# Antibody substitutions against a Gossypium RNase H type-1 domain-containing protein

The target was an RNase H type-1 domain-containing protein from Gossypium.

Target sequence: MKVETGRELSIKVQQYIAELEGLRERASTLTLRRNHRLQESYARVTIQFDAAFDYTNFKSASGLVVWSRSGRLIAMKTVLHRIVLSPFAAEAFAGLQALKLGSEMDFPSVTVMGDSRTIIKKCQAMKKDKSNIGAIINDIHSKMTRFEDIRFQFINRTENAFAHKIVEEALKKEEKHTW

Starting antibody Fv, with heavy (HC) and light (LC) chains each numbered sequentially: VH: QVQLPESGPRLVKPSETLSLTCSVSGEETNLVHRPSTWIRQHPGKGLEWIGNINGQGDTDYSPSLKTRLTISIDTSKNQFYLRLNSATAADTAVYYCARLDHSLDLSSGTITEKEVWGQGTTVTVSS VL: DIVMTQSPLSLPVTPGEPASISCRSSQSLSESSSFTFRDWYLQKPGQSPQLLIYLISKRASGVPDRFSGSGSGTYFTLKISRVEAEDVGVYYCMQESNDLRTFGQGTKVEIK

Predicted starting complex, target first:
């Protein structure tokens, strides 16, 4: 049942990325070590995440929003998950999806923000997590090594409004449709 | 309903530091982490971007002003600041602060941009 | 450094008629691999600037549909299908690349 929801959510991200790509030049095909963009054009981006959890069907959604340093919206993505046992696990999956998106988009420096203080603290702790979501947290720690610089930061729900809105809608639409 | 009044001395002597404050109020979502921008407009001229700062303290400066420019933020006061050292008459302008905001229309999946500007404050650099 | 060149710099208009303003960016499209944003601003007499068009063709909140934007490559254009008296002011194009913003010189639109 989740295959069709993954396709719909990917469509939304692809649509927004396509609008931005219409303005973007392709990367240089030169093999020069003079990739002068690395320091000046790979400024830190922010990826905000949130989760929504379906207590009836044990499903969740991850909502992700990417911002430039100057506050321009770069991308949005939602991902549906099944067999999710708790809201705590849903939030950890959303954090993992934020790192996956940052890696997919090849951002070397990222600040990842969420409104779950517990999840953010676990991400910051940089130690093996033995809690019931420990496998997800350890995956997050493993993927952090893919970045030149990565930070985790707590934000209030009000500051996470876009991620919250898109994830709530993604989970609701999946329930409205036979995917 | 975000408002961004600019404040600071209206007269600055040459060689001194031009200092301004942008106070952010009326925020529905407490957007202290969102980027804030300084722009100026010389008398009878167009807009000139000065620089940005975000809630993490990351800054981007106009190359023409970078060596004299410091932008800073105090998130506990919802304020951000402009300092331009070694002022000259060429720095006489109206100074604006601004903040980019976004709305998501869930029915269409469309994102709408909005940018809120302060009313501007005139700074004169004269002996 | 990026230079933004607007044309025309002065545009007298008759209400009810169309108007068009163009902007050219000095940035080579083949050299950019970052996200680039191209916007239009309007500064009405005695007011702060306001965002009019963002992302080349998207209208900001509250902007009438008589305003439209288009463009590709190094050029982008603002069009007003039927100018109204309230549309007078100075129009600025803006490009943001690598988190740096550059404004055009402005186009003063005024009633003939």
């Amino acid at each position: 049942m989740k295959v069709e929801t993954g396709r719909e959510l990917s469509i939304k991200v692809q649509q927004y990325i396509a609008e931005l790509e219409g303005l973007r030049e392709r990367a240089s095909t030169l093999t020069l070590r003079r990739n002068h963009r690395l320091q000046e054009s790979y400024a830190r981006v922010t990826i905000q995440f949130d989760a929504a959890f379906d207590y009836t069907n044990f499903k969740s959604a991850s909502g992700l929003v990417v911002w430039s340093r100057s506050g321009r919206l770069i991308a949005m993505k939602t991902v549906l998950h099944r067999i999710v046992l708790s809201p705590f696990a849903a939030e950890a999956f959303a954090g993992l999806q934020a790192l996956k998106l940052g890696s997919e988009m090849d951002f070397p420096s990222v600040t990842v923000m969420g409104d779950s203080r517990t999840i953010i603290k676990k991400c910051q702790a940089m130690k093996k997590d033995k809690s019931n979501i420990g496998a997800i947290i350890n995956d997050i720690h493993s993927k952090m090594t893919r970045f030149e610089d990565i930070r985790f930061q707590f934000i209030n729900r009000t500051e996470n409004a876009f991620a919250h809105k898109i994830v709530e809608e993604a989970l609701k639409k999946e329930e409205k449709h036979t995917w | 309903q975000v408002q961004l009044p600019e404040s600071g001395p209206r007269l600055v002597k040459p060689s001194e530091t031009l200092s301004l404050t942008c106070s952010v109020s009326g925020e529905e979502t407490n957007l202290v982490h969102r980027p804030s921008t300084w722009i100026r407009q010389h008398p009878g001229k167009g807009l000139e971007w000065i620089g940005n700062i975000n809630g993490q303290g990351d800054t981007d400066y106009s190359p023409s002003l970078k060596t004299r420019l410091t932008i800073s933020i105090d998130t506990s006061k919802n304020q951000f600041y402009l300092r331009l050292n070694s002022a000259t008459a060429a720095d006489t302008a109206v100074y604006y602060c601004a903040r980019l905001d976004h709305s998501l229309d869930l029915s269409s999946g469309t994102i709408t941009e909005k940018e809120v500007w302060g009313q501007g404050t005139t700074v004169t650099v004269s002996s | 450094d990026i230079v933004m060149t607007q044309s025309p710099l002065s545009l007298p208009v008759t209400p009810g008629e169309p108007a068009s303003i163009s902007c050219r960016s000095s940035q080579s499209l083949s050299e950019s691999s970052s996200f680039t944003f191209r916007d239009w601003y309007l500064q009405k007499p005695g007011q702060s600037p306001q965002l009019l068009i963002y992302l080349i063709s998207k209208r900001a909140s509250g902007v009438p549909d008589r305003f439209s934007g288009s463009g590709s490559g190094t050029y982008f254009t603002l069009k007003i299908s039927r100018v109204e008296a309230e549309d007078v002011g100075v129009y600025y194009c803006m490009q943001e690349s690598n988190d740096l913003r550059t404004f055009g010189q402005g186009t003063k639109v005024e009633i003939k």

All structures and effects described here were computed predictions, not measurements.

## HC Glu113Asp + LC Ser32Asn + LC Asp99Tyr

This mutant left predicted binding about unchanged from the starting design. Shortening HC Glu113 in CDR-H3 removed its salt bridge to target Arg72, while LC Tyr99 in CDR-L3 packed against target Arg69, which the aspartate had only grazed. LC position 32 made no lasting contact either way. A loss and a gain may have cancelled, or neither mattered much.

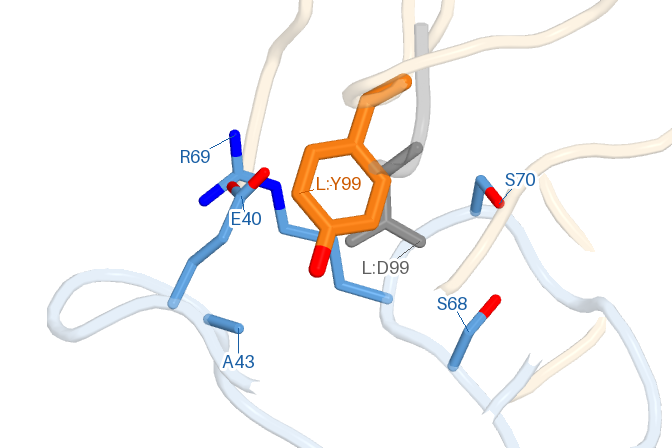
LC Asp99Tyr near target Ser68, Arg69 and Ser70, with the old side chain in gray, the new one in orange and target residues in blue. The close-ups each come from a single predicted structure, whose polar contacts are dashed; a bond that most other predictions lack is treated as absent in the text.

## HC Gly109Leu

Predicted affinity stayed about the same with HC Gly109Leu. The leucine gave CDR-H3 a contact that glycine lacked, against Glu169 in a target helix. A charged side chain is a poor partner for leucine, which may explain why this added little.

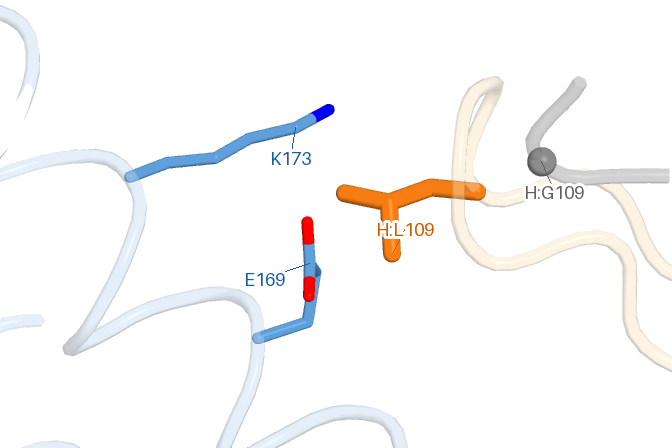
HC Gly109Leu with target Glu169 and Lys173.

## HC Pro35Gln

HC Pro35Gln ranked level with the starting design. The CDR-H1 proline had rested on target Ser70 and Gly71. Glutamine hydrogen-bonded to Ser70 but gave up Gly71, and HC Asp58 left target Arg69, apparently an even trade.

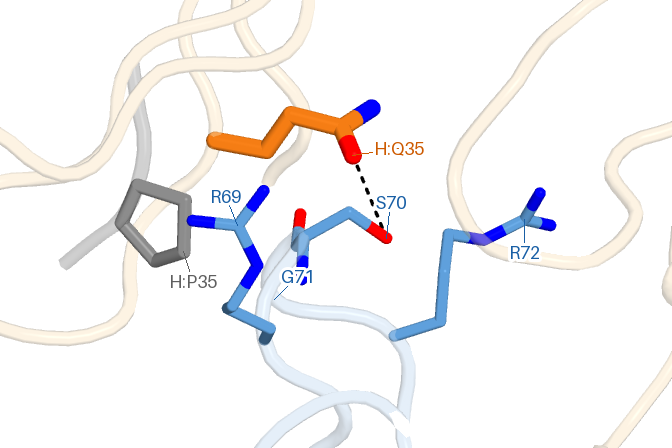
HC Pro35Gln beside the target loop from Arg69 to Arg72.

## LC Tyr54Ile

Predicted binding was essentially unchanged by LC Tyr54Ile. Both residues at this framework position only brushed target Arg72. As the pose shifted, HC His102 reached target Leu73 and HC Glu113 lost its salt bridge to Arg72. That bridge again looked dispensable, perhaps because LC Asp39 and LC Glu96 also paired with the arginine.

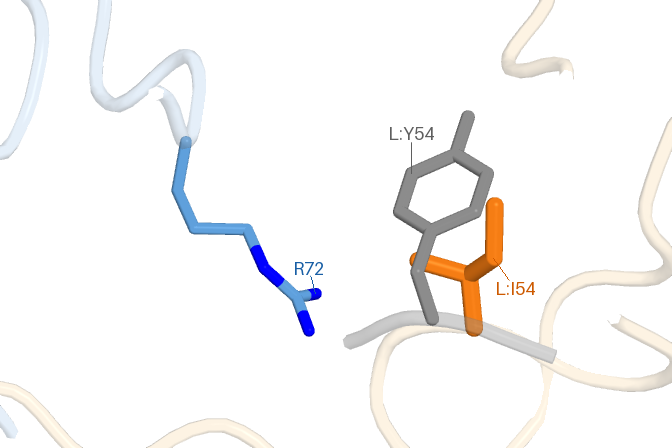
LC Tyr54Ile with target Arg72.

## HC His33Ser

HC His33Ser improved predicted binding and became the best design so far. The CDR-H1 histidine had hardly met target Glu159, whereas serine hydrogen-bonded to it through both backbone and side chain. HC Asn30 also settled against this helical glutamate. The smaller residue probably let the loop approach and offer donors to the carboxylate, outweighing a lost backbone hydrogen bond from HC Thr59 to target Arg69.

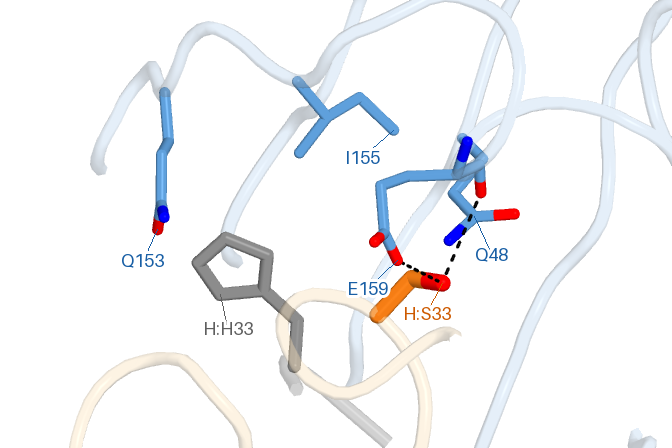
HC His33Ser with target Gln48, Gln153, Ile155 and Glu159.

## HC Pro35Gly + HC Leu100Arg + HC Gly109Leu + HC Thr110Glu

Added to HC His33Ser, these substitutions increased predicted affinity and were carried forward. Their own contacts did not explain the gain. HC Gly35 gave up the proline's packing, HC Arg100 put a like charge against target Arg72, HC Leu109 met target Leu9, and HC Glu110 found no steady partner.

The shifted pose may have mattered more: HC Asn30 hydrogen-bonded to target Thr158, LC Asp99 did so to target Ser70, and LC Arg101 no longer crowded Arg72. No single substitution could be credited.

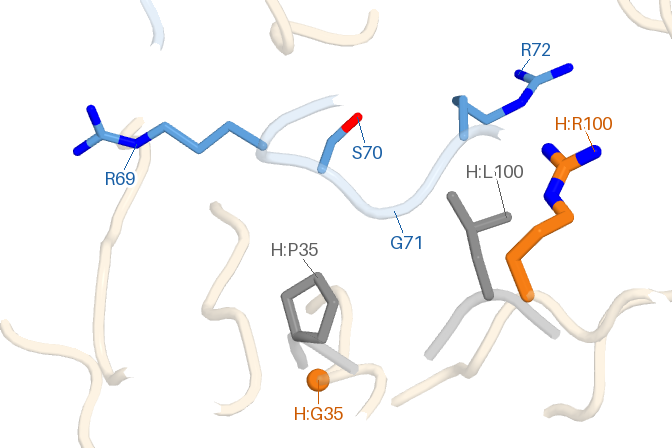
HC Leu100Arg and HC Pro35Gly beside target Arg69, Ser70, Gly71 and Arg72.

## HC Thr29His + LC Ser32Asn + LC Ser33Asp + LC Asp39Asn

This mutant was predicted to bind worse than the best design so far. Neutralizing LC Asp39 in CDR-L1 removed a salt bridge to target Arg72, a plausible cost with HC Arg100 now nearby. LC Asn32 also lost the serine's packing on target Ala27, while HC His29 and LC Asp33 made little or no contact. Elsewhere, the hydrogen bond from HC Asn30 to target Thr158 disappeared, so the cause was not isolated.

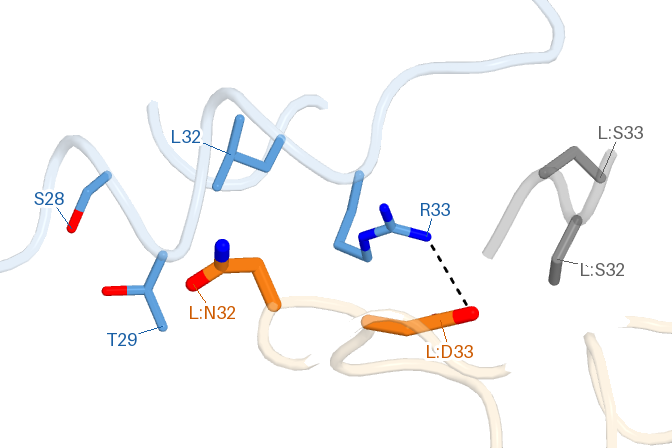
LC Ser32Asn and LC Ser33Asp near target Ser28, Thr29, Leu32 and Arg33, with the old binder laid onto the new pose.

## HC Asp58His + HC Leu104Ala + LC Glu31Asp

Predicted affinity decreased with this combination. HC Ala104 in CDR-H3 still touched target Phe162, but a methyl group would cover less of the ring than leucine did. HC His58 in CDR-H2 stayed against target Arg69 without the aspartate's complementary charge, and LC position 31 remained out of contact. Either HC substitution could have been costly, as could the loss of the hydrogen bond between HC Asn30 and target Thr158.

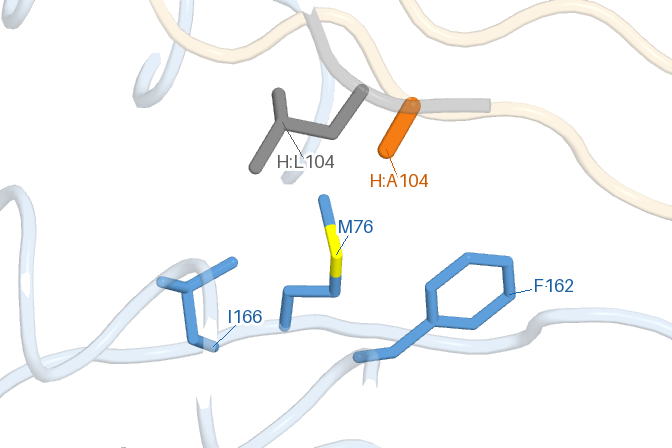
HC Leu104Ala with target Met76, Phe162 and Ile166.

## HC Asp58Gln + LC Ser30Leu + LC Ser34Gly

These substitutions made no clear difference to predicted binding and were not kept. HC Gln58 packed on target Arg69 as the aspartate had, suggesting that a negative charge was not essential there. The CDR-L1 substitutions removed only glancing contacts with target Arg26, Thr29 and Tyr42. HC Leu109 gained packing and a backbone hydrogen bond with target Trp179, without evident net benefit.

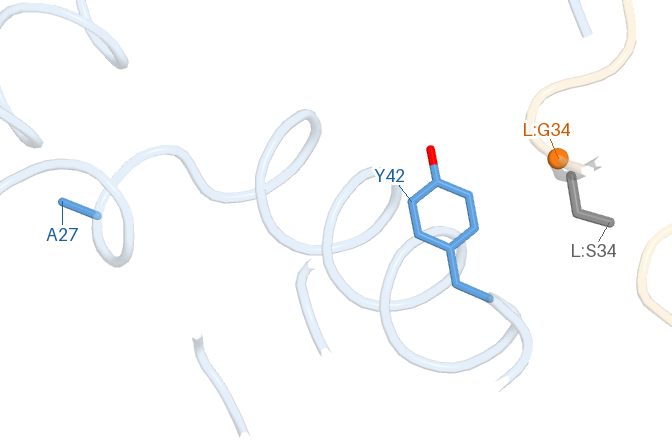
LC Ser34Gly with target Ala27 and Tyr42.

## HC Gln56Asn + HC Asp58Glu + LC Ser32Arg

This mutant ranked better and became the best design so far. In CDR-H2, HC Asn56 kept the packing on target Met113 and added a hydrogen bond to target Gln153, while HC Glu58 stayed on target Arg69. The long, positive LC Arg32 formed a salt bridge with target Asp106, where serine had touched Ala27.

CDR-H1 also moved. HC Asn30 left target Thr158 and Glu159 to pack on Trp67 and Phe162 and hydrogen-bond to the Phe162 backbone. Any of these new interactions could have contributed.

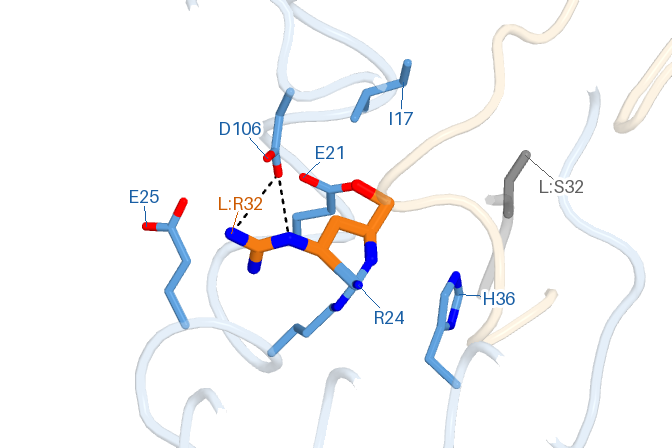
LC Ser32Arg with target Glu21, Arg24, His36 and Asp106, with the old binder laid onto the new pose.

## HC Glu58Met + HC Asp60Asn + LC Phe35Leu + LC Tyr54Lys

Predicted binding was greatly reduced in this mutant. HC Asn60 could not keep the aspartate's salt bridge to target Arg69, and HC Met58 moved from that arginine to target Arg44, leaving both CDR-H2 positions uncharged. LC Leu35 held target Ile74 and Phe107 but lost Met105, and LC Lys54 made no steady contact. HC Asn30 also came away from target Trp67 and Phe162. Several losses probably added up.

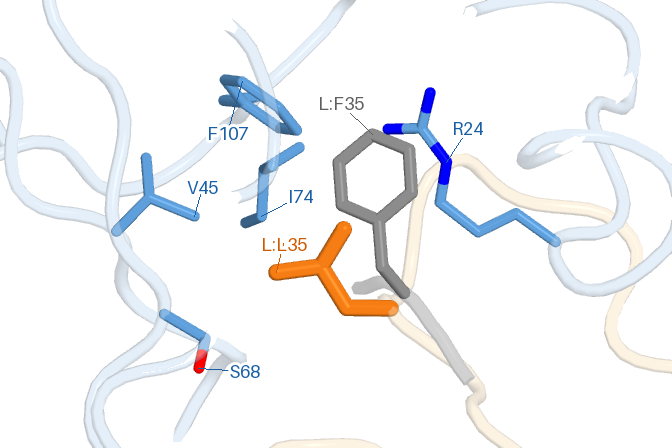
LC Phe35Leu with target Ile74 and Phe107, with the old binder laid onto the new pose.

## HC Ser33Ile + LC Phe35Leu + LC Asn98Thr

The mutant ranked worse than the best design so far. HC Ile33 extended the serine's contact with target Trp67 to Thr46, Gln48 and Met113, but HC Asn30 lost its hold on Trp67 and Phe162, so the added bulk may have displaced the loop. LC Leu35 kept only target Ile74, suggesting again that leucine filled this hydrophobic patch less well than phenylalanine. LC Thr98 merely skimmed the target around Tyr42.

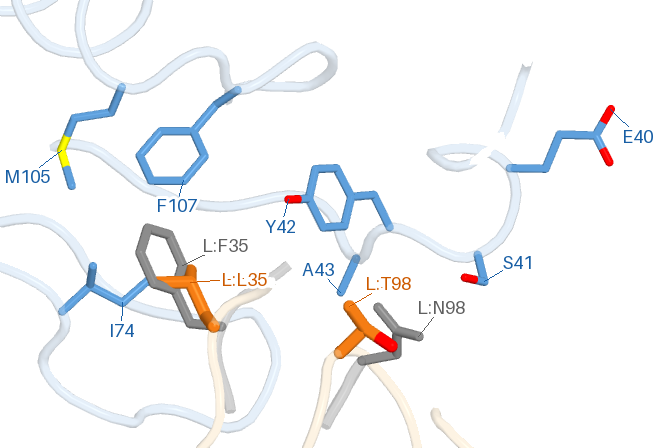
LC Phe35Leu and LC Asn98Thr with target Tyr42, Ala43, Ile74, Met105 and Phe107.

## HC Leu106Ile + HC Ile111Val + LC Ser57Asn

Predicted affinity held about steady, and these substitutions were not kept. In CDR-H3, HC Ile106 retained target Lys165 and added Glu169, while HC Val111 retained target Leu73 and Met76 and added Phe162. LC position 57 in CDR-L2 stayed clear of the target. These surfaces seemed to accept similar aliphatic side chains about equally.

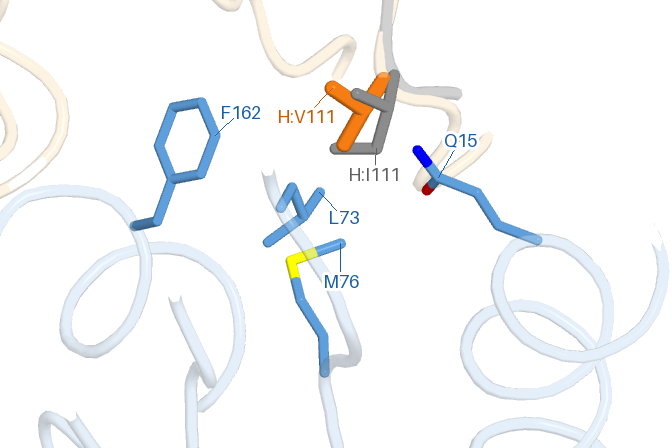
HC Ile111Val with target Leu73, Met76 and Phe162, with the old binder laid onto the new pose.

## HC His102Ile + LC Phe37Asp + LC Ser57Lys

Together, these substitutions reduced predicted binding. HC Ile102 in CDR-H3 still met target Trp67 and Phe162 but lost Leu73. LC Asp37 in CDR-L1 replaced aromatic packing on target Arg72 with salt bridges to Arg72 and target Arg34, and LC Lys57 made no steady contact. HC Asn30 left target Phe162, and HC Asn56 left target Met113. The new charge pairs apparently did not make up for the lost packing, possibly because flat rings suited these aromatic and arginine surfaces better.

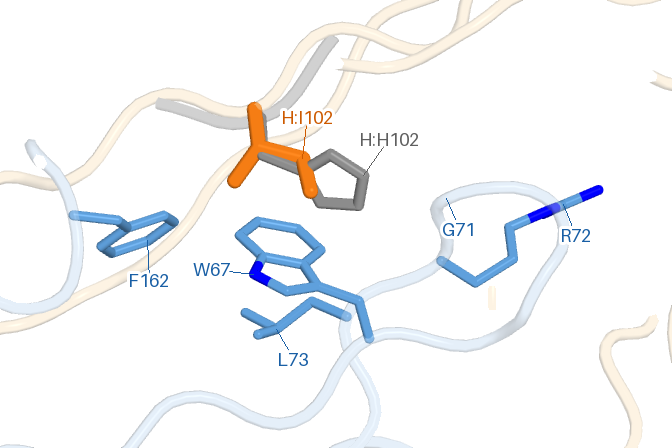
HC His102Ile with target Trp67, Arg72, Leu73 and Phe162.

## The final design

The best design overall combined HC His33Ser + HC Pro35Gly + HC Gln56Asn + HC Asp58Glu + HC Leu100Arg + HC Gly109Leu + HC Thr110Glu + LC Ser32Arg. It was predicted to bind far better than the starting design, with a confidently modelled interface.

Final sequence: VH: QVQLPESGPRLVKPSETLSLTCSVSGEETNLVSRGSTWIRQHPGKGLEWIGNINGNGETDYSPSLKTRLTISIDTSKNQFYLRLNSATAADTAVYYCARRDHSLDLSSLEITEKEVWGQGTTVTVSS VL: DIVMTQSPLSLPVTPGEPASISCRSSQSLSERSSFTFRDWYLQKPGQSPQLLIYLISKRASGVPDRFSGSGSGTYFTLKISRVEAEDVGVYYCMQESNDLRTFGQGTKVEIK

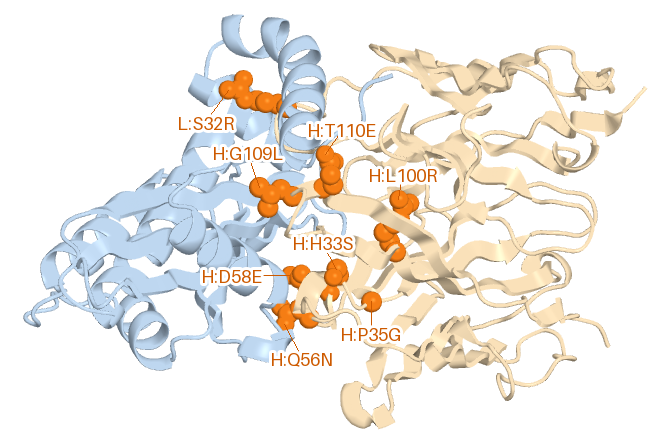
The whole final complex, with the target in pale blue, the binder in pale orange and side chains that differ from the start as orange spheres.

## What the predictions favored against this target

The predictions favored acidic partners for the target loop from Arg69 to Arg72. HC Asp60 and LC Asp99 paired with Arg69, while LC Asp39 and LC Glu96 paired with Arg72, which also lay against the ring of LC Phe37. The further bridge from HC Glu113 appeared optional early on.

Around this loop, they favored rings and sizeable nonpolar side chains: HC His102 on target Trp67, Leu73 and Phe162, HC Leu104 on Phe162, and LC Phe35 on target Ile74, Met105 and Phe107. Aliphatic alternatives were tolerated at HC positions 106 and 111.

Small polar residues suited CDR-H1. Serine at HC position 33 was the only improvement isolated to one substitution, although it ended up on target Trp67, with HC Leu31 and HC Arg34 engaging target Glu159. HC Asn30 lost a hydrogen bond to the target in every mutant that ranked worse, though one improved mutant exchanged that bond for another. At the edges, the best design paired HC Asn56 with target Gln153 and LC Arg32 with target Asp106.

The predictions argued against neutralizing HC Asp60 or LC Asp39, shrinking HC Leu104, placing isoleucine at HC position 33, or removing the rings of HC His102, LC Phe35 and LC Phe37. Each was tested only alongside other substitutions, so these cautions remained inferences.